Scientist: How can an antibody grip a greasy patch with charges along its rim? On this Trm112 family protein, the site mixes leucines, isoleucines and prolines with acidic and basic side chains.

The target is: MDRKLLEILRCPITKQPLKLLDSTHLETLNRLISEGEMCWADGTAVTEPITEALVTDNQTTIYEVEDGIPVMLEDRSLAADLIFSQ

The starting Fv is: VH: EVQLVESGGDLVKPGGSLKLSCAASGFTFSDSIMSWVRQTPDKRLEWVATITHDGSLSYYPDTVKGRFTISRDNAKNTLYLQMSSLKSEDTAMYYCTRIDLDNPDLGLVFDYWGQGTSVTVSS VL: NIMMTQSPSSLAVSAGEKVTMNCKSSQSLYESMLGGNLLAWYQQKPGQSPKLLIYWASERYSGVPDRFTGSGSGTDFTLTISSVQTEDLAVYYCHQLTISLRSTFGGGTKLEIK

The two are predicted to dock like this:
């Protein structure tokens, strides 16, 4: 996604700034997805790999990016705790 | 002062190709998202392309996707629109526009428009 | 695709009269990551390029007179000119541009002064 646009975005829940999820944590996320360990905020399982994502600066919430555009639904967010608890 | 100056509009036959240019000055070109918007003879406005500040991503409506390519040269402060397989419905005034990300108080708007360059597609 | 519908398509009024024009979007224009409605109004005077008039549904762009008022939220938006001046002869377009970086214009409202 456009990095200058990213600078003006805020998490709708926490109002935290957002940044790109780095490649190492994205790999961890996709491994957990393949193992069936990740759910969307509405409780449904994440079944497909994520190619780009944003994370709040406080590392609590992840949003998927599709075709350079954030998917900005509260029930389509992910808790970041399994990614950063290591 | 911000200036956007379009050029390269011409009369072309159906199936032809044309490349438009937009010379930018008075702002940091590489910090802006850039777009092309056209105005057809009936005065309707139609968005036709957008490119990210670094040129990494481009977006198009279905009406021009696959026929038009937006590009930019940040070293020359110039935006381009390569048009191919032109149709009579592509006849319009083509405007260069910017989305200024250095002023986030505006949100996402086209805050400056060039004067336009005229494209006519006719037999 | 977000469709933008403007009404009326044209109107004519005398100088000093109040004018109201409407814009409807096919889906909400509220952008939660930016905290507002991403709806703009543009004015195009004869022989000129469009110019930004209103942003964030209700904020006047620099140099726009106080007689121009944008209002509305979600899917329903209004531009009002409280006392029309002769220089307000133009076509007015509503416009959506979200973080998708795709945009759509309404069909325009042509304002004429009797």

Colleague: It has to cover nonpolar surface without stranding charges. Every structure and binding verdict here comes from computation, not experiment. Numbering runs sequentially along each chain, and residues without a VH or VL label belong to the target.

Initially, VH surrounds Asp2 and Lys4 at the start of a helix. VL covers Leu5 and Ile8 on that helix, plus loop residues including Leu9, Pro12, Pro70 and Met72.

Scientist: What do VH T52V, L57Q and Y59N do, all in CDR-H2?

Colleague: They are predicted to weaken binding greatly. VH Val52 still meets Asp2, but VH Gln57 only grazes Met1, where leucine packed. VH Tyr59 hydrogen-bonded to the Asp67 backbone and lay against Ile69; asparagine, probably too short, does neither.

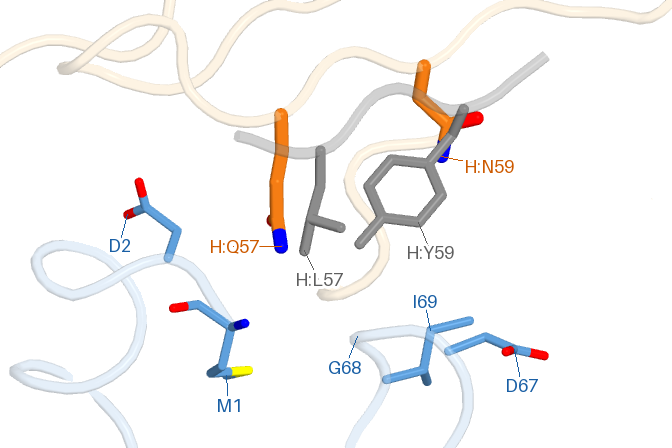
VH L57Q and Y59N near Met1, Asp67 and Ile69, with old side chains gray, new ones orange and target residues blue. Dashes in these pictures mark polar contacts in a single prediction; the discussion ignores those that don't recur across predictions.

Scientist: And VH H53T with N103D?

Colleague: That design outperforms the start in silico and becomes the incumbent, our best so far. VH Thr53 keeps histidine's backbone and side-chain hydrogen bonds to Asp2 and its Lys4 packing, but leaves Arg3. VH position 103, in CDR-H3, has no steady contact either way, so the contacts don't explain the gain.

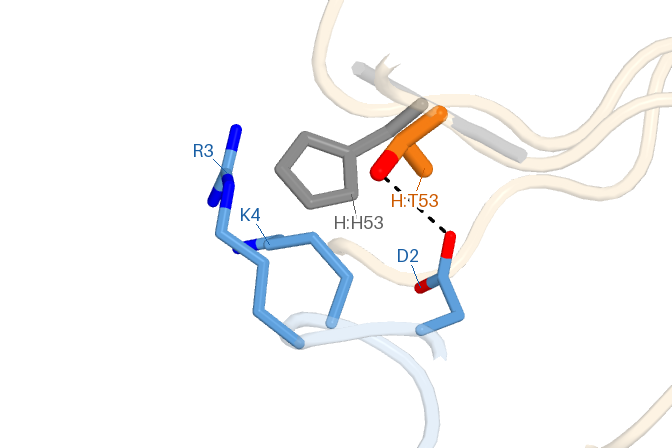
VH H53T beside Asp2, Arg3 and Lys4.

Scientist: Suppose we add VH I33E, VH L101W and VL M33V.

Colleague: Expect a far weaker binder, with no reliable pose to inspect. In the incumbent, VH Ile33 meets Asp2, VH Leu101 covers Lys4 and Leu5, and VL Met33 reaches from CDR-L1 to Leu9, Leu18, Tyr63, Pro70 and Met72. Charge repulsion, crowding and lost reach, respectively, are all plausible.

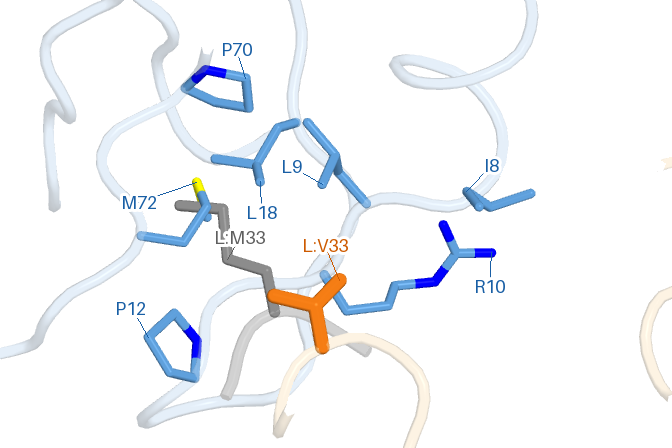
VL M33V with Leu9, Leu18, Pro70 and Met72.

Scientist: What about VH T52P, L101M and L108N?

Colleague: They underperform badly in silico, again leaving the pose uncertain. VH Thr52 packed against Asp2, and proline might distort its loop. The other two replace CDR-H3 leucines facing the helix, so the blame can't be apportioned.

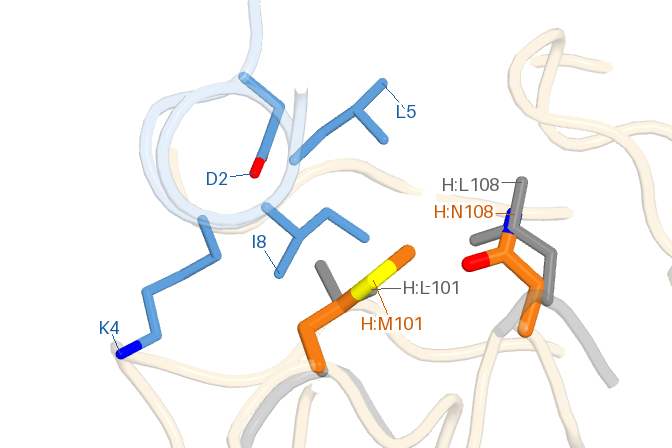
VH L101M and L108N by Lys4, Leu5 and Ile8.

Scientist: How do VH S30A and I33L in CDR-H1 fare?

Colleague: Predicted binding is essentially unchanged, and the incumbent stays. VH position 30 has no steady contact with either side chain. VH Leu33 merely brushes Asp2, suggesting isoleucine's packing there contributes little.

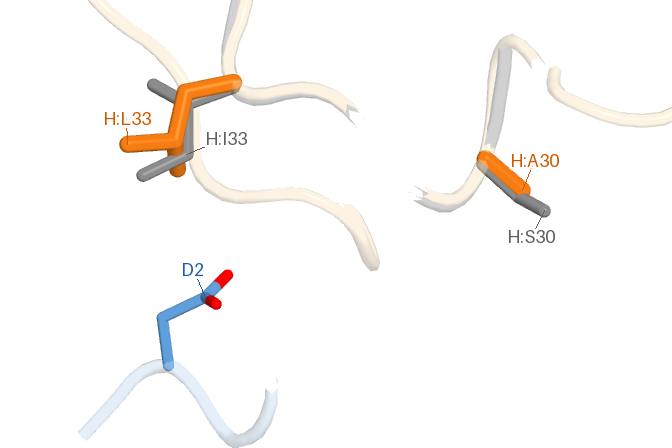
VH I33L and S30A, shown with Asp2.

Scientist: VH T53S together with VL S100L?

Colleague: The pair is expected to reduce affinity sharply. VH Ser53 retains both hydrogen bonds but, lacking threonine's methyl, stops packing against Asp2 and Lys4. VL Leu100 in CDR-L3 gains packing with Ile69, yet VL Leu101 loses Leu5, and VL Met33 loses Leu18 and Tyr63.

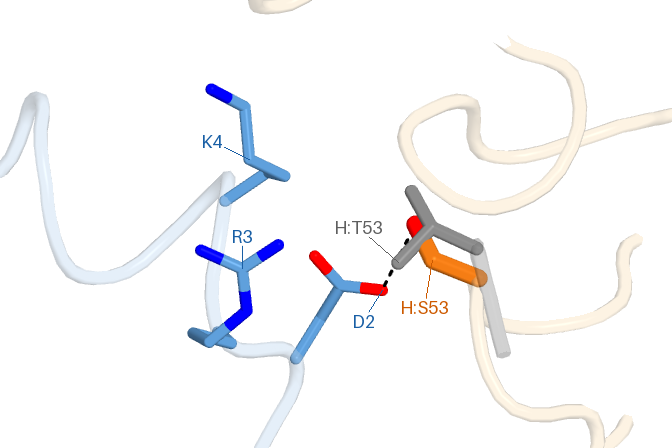
VH T53S next to Asp2, Arg3 and Lys4.

Scientist: Take VH D54K and VL M33Y.

Colleague: These are predicted to weaken binding. VH Lys54 could complement Asp2, but hardly reaches it, like the aspartate before. VL Tyr33 keeps the backbone hydrogen bond to Arg10 and packs against Leu9 and Met72, while giving up Leu18, Tyr63 and Pro70. A rigid ring may follow this surface less well than methionine.

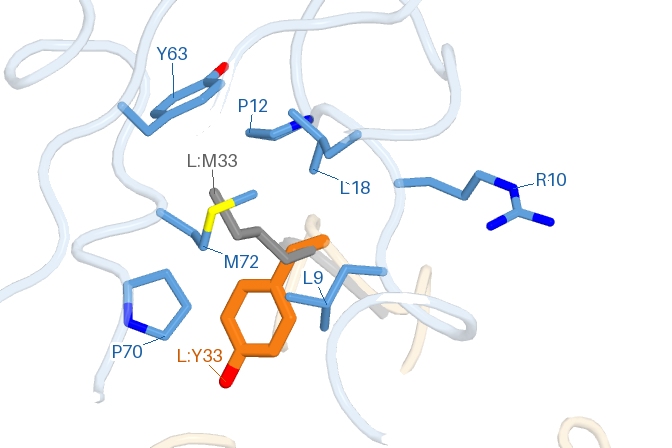
VL M33Y among Leu9, Arg10, Tyr63 and Met72.

Scientist: And reverting with VH T53H while adding VL M33Q?

Colleague: That falls far below the incumbent in silico. VH His53 matches threonine's contacts. VL Gln33 keeps the Arg10 bond but packs only against Met72. Although about methionine's length, it ends in an amide, which probably suits this nonpolar patch poorly.

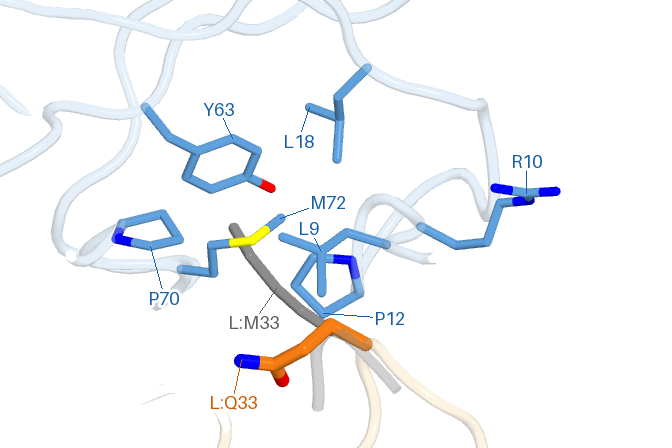
VL M33Q facing Leu9, Arg10, Pro70 and Met72.

Scientist: What happens with VH D31M and L57A?

Colleague: The expected result is a much weaker binder. VH Met31 still packs against Lys4 but offers no opposite charge, and VH Asp102 loses its salt bridge to that lysine. VH Ala57 drops leucine's light contacts, and nearby VH Tyr59 lets go of Asp67 and Ile69.

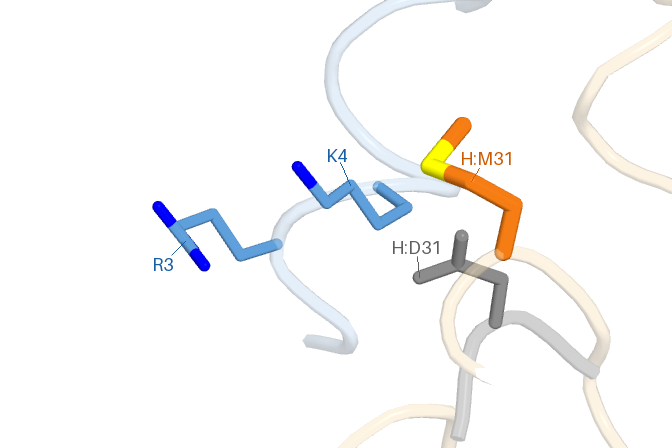
VH D31M alongside Arg3 and Lys4.

Scientist: Consider VH T52D, VH T53S and VL M33R.

Colleague: Together they are predicted to weaken binding severely. VH Asp52 puts a like charge beside Asp2, and VH Ser53 again sheds threonine's packing. VL Arg33 gains a hydrogen bond to the Pro70 backbone but packs only against Met72, apparently a poor trade.

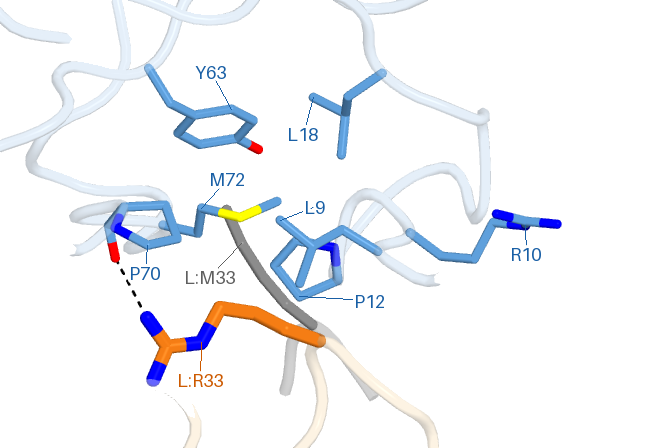
VL M33R with Arg10, Pro70 and Met72.

Scientist: How about VH T53R and VL M33W?

Colleague: They underperform by a wide margin in silico. VH Arg53 forms a salt bridge with Asp2 but sits near positive Arg3, while VH Ile33 and VH Thr52 lose their Asp2 packing. VL Trp33 retains methionine's contacts and adds Pro12. The trouble may therefore lie around Asp2, though neither mutation is isolated.

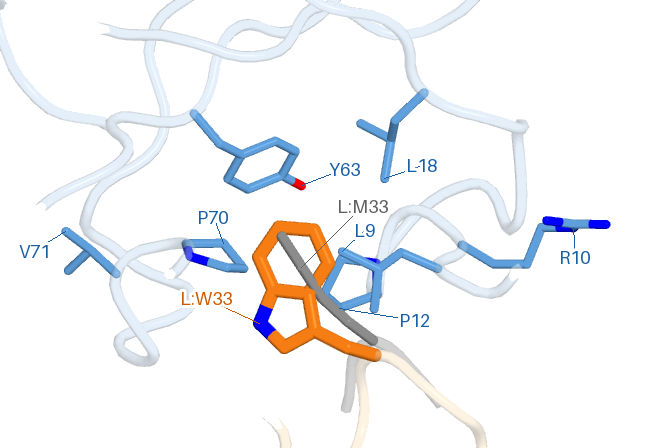
VL M33W amid Leu9, Pro12, Leu18, Tyr63 and Pro70.

Scientist: VH D102E with VL L34F?

Colleague: Affinity is expected to drop. VH Glu102 has the same charge as aspartate yet loses the Lys4 salt bridge, so side-chain length seems to matter. VL Phe34 covers Ile8 and Leu9 as leucine did, while neighboring VL Met33 loses Leu18 and Tyr63.

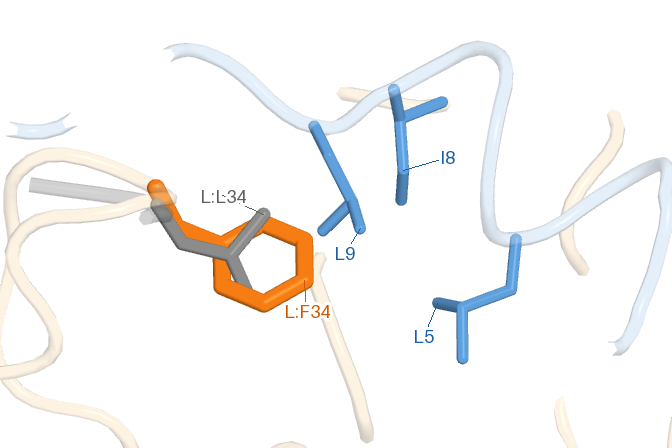
VL L34F by Leu5, Ile8 and Leu9.

Scientist: What of VH L57H and VL L34V?

Colleague: This pair is predicted to strengthen binding, and the new incumbent carries both. VH His57 rests against Asp67 and Gly68, which leucine only skimmed; a flat ring may suit that exposed backbone. VL Val34 keeps Ile8 but releases Leu9, and VH Leu108 now packs against Leu5 and Ile8.

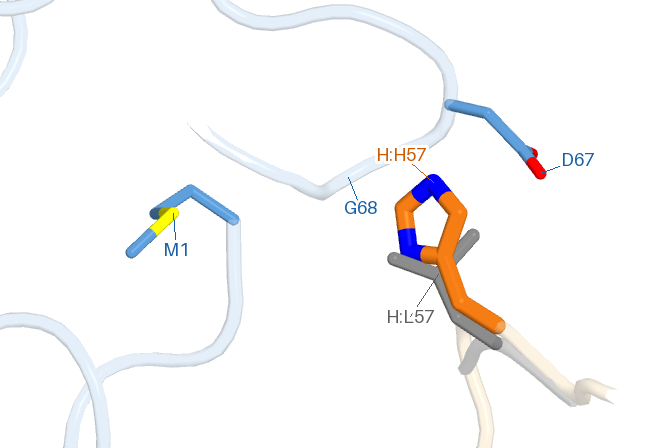
VH L57H near Met1, Asp67 and Gly68.

Scientist: From there, VH I33F, VL S32V and VL V34W?

Colleague: They are expected to enhance affinity, and all three join the incumbent. VH Phe33 extends from Asp2 to Leu5. VL Val32 firms up serine's faint Pro12 contact and makes a backbone hydrogen bond to Lys15. VL Trp34 still packs against Ile8 and adds a hydrogen bond to its backbone. These gains seem to outweigh the helix contacts lost by VH Leu101 and VH Leu108.

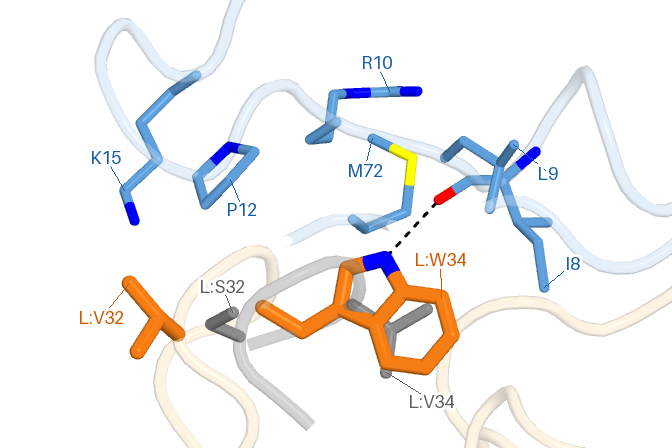
VL V34W and S32V with Ile8, Pro12 and Lys15.

Scientist: What follows from VH F33W, Y59Q and L101Y?

Colleague: A large loss of predicted affinity. VH Trp33 keeps Leu5 and hydrogen-bonds to Asp2, but VH Tyr101 scarcely meets Lys4, where leucine packed. VH Gln59, like asparagine earlier, loses both Asp67 and Ile69, although VH His57 picks up an Asp67 backbone bond.

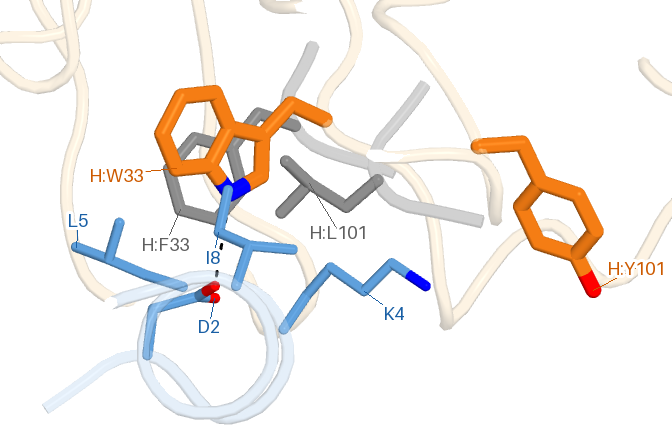
VH F33W and L101Y around Asp2, Lys4 and Leu5.

Scientist: And VH T53K with L101W?

Colleague: The design underperforms heavily in silico and has no trustworthy pose. Both replaced residues packed against Lys4. Lysine could bring repulsion there, and tryptophan could crowd the helix, but both ideas are conjecture.

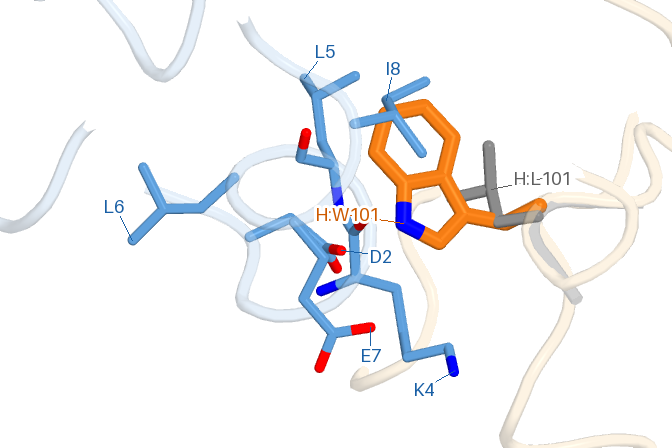
VH L101W overlaid on the incumbent's pose, beside Lys4, Leu5 and Ile8.

Scientist: How does VH H57D with VL W34F compare?

Colleague: It is expected to be a far weaker binder. VH Asp57 loosens histidine's packing and brings an acid toward Asp67. VL Phe34 still covers Ile8 but, without tryptophan's ring NH, cannot donate the hydrogen bond to its backbone.

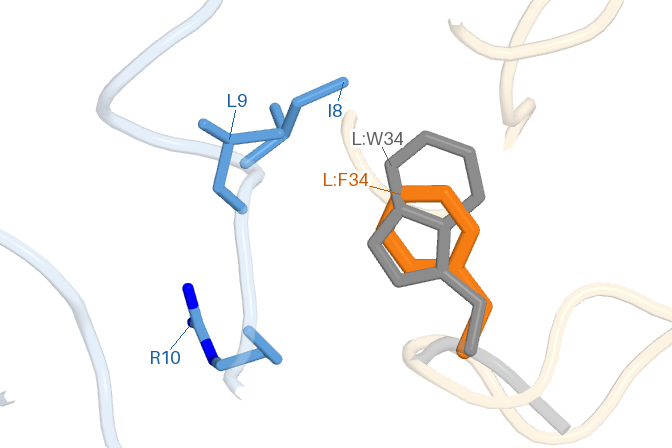
VL W34F beside Ile8, Leu9 and Arg10.

Scientist: What about VH F33L and VL I99E?

Colleague: They are predicted to weaken binding substantially. VH Leu33 loses Leu5 and only grazes Asp2. VL Ile99 in CDR-L3 packed against Leu5, Leu9 and Pro70; glutamate just brushes them, probably because a charge is costly in such greasy surroundings.

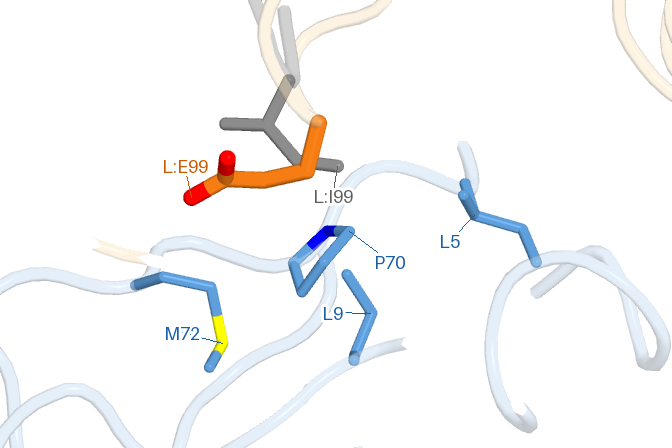
VL I99E among Leu5, Leu9, Pro70 and Met72.

Scientist: Which design comes out best overall?

Colleague: The incumbent, carrying VH I33F, H53T, L57H and N103D with VL S32V and L34W. It far outperforms the start in silico, with a confidently modelled interface.

Its sequence is: VH: EVQLVESGGDLVKPGGSLKLSCAASGFTFSDSFMSWVRQTPDKRLEWVATITTDGSHSYYPDTVKGRFTISRDNAKNTLYLQMSSLKSEDTAMYYCTRIDLDDPDLGLVFDYWGQGTSVTVSS VL: NIMMTQSPSSLAVSAGEKVTMNCKSSQSLYEVMWGGNLLAWYQQKPGQSPKLLIYWASERYSGVPDRFTGSGSGTDFTLTISSVQTEDLAVYYCHQLTISLRSTFGGGTKLEIK

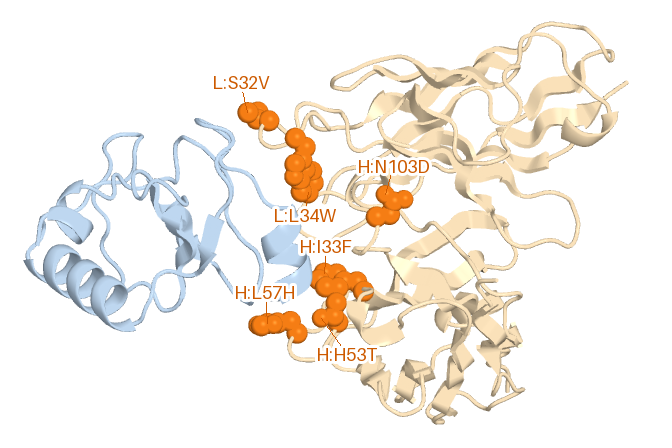
The final complex, with the target pale blue, the binder pale orange and side chains that differ from the start as orange spheres.

Scientist: So what does this target want from a binder?

Colleague: Mutations came in groups, so individual preferences are inferred. At the charged end, the predictions favor compact threonines at VH 52 and 53 against Asp2, with VH Asp31, VH Leu101 and the salt-bridging VH Asp102 around Lys4. They favor rings at VH Phe33, reaching Leu5, and at VH His57 and VH Tyr59, along the Asp67 to Ile69 loop.

Over the greasy patch, they favor nonpolar VL Val32, flexible VL Met33 and branched VL Ile99, with VL Trp34 both covering Ile8 and bonding to its backbone.

They disfavor polar or charged side chains at VL 33 and 99, added acids at VH 52 or 57, long bases at VH 53, aromatics at VH 101, and amides in place of VH Tyr59.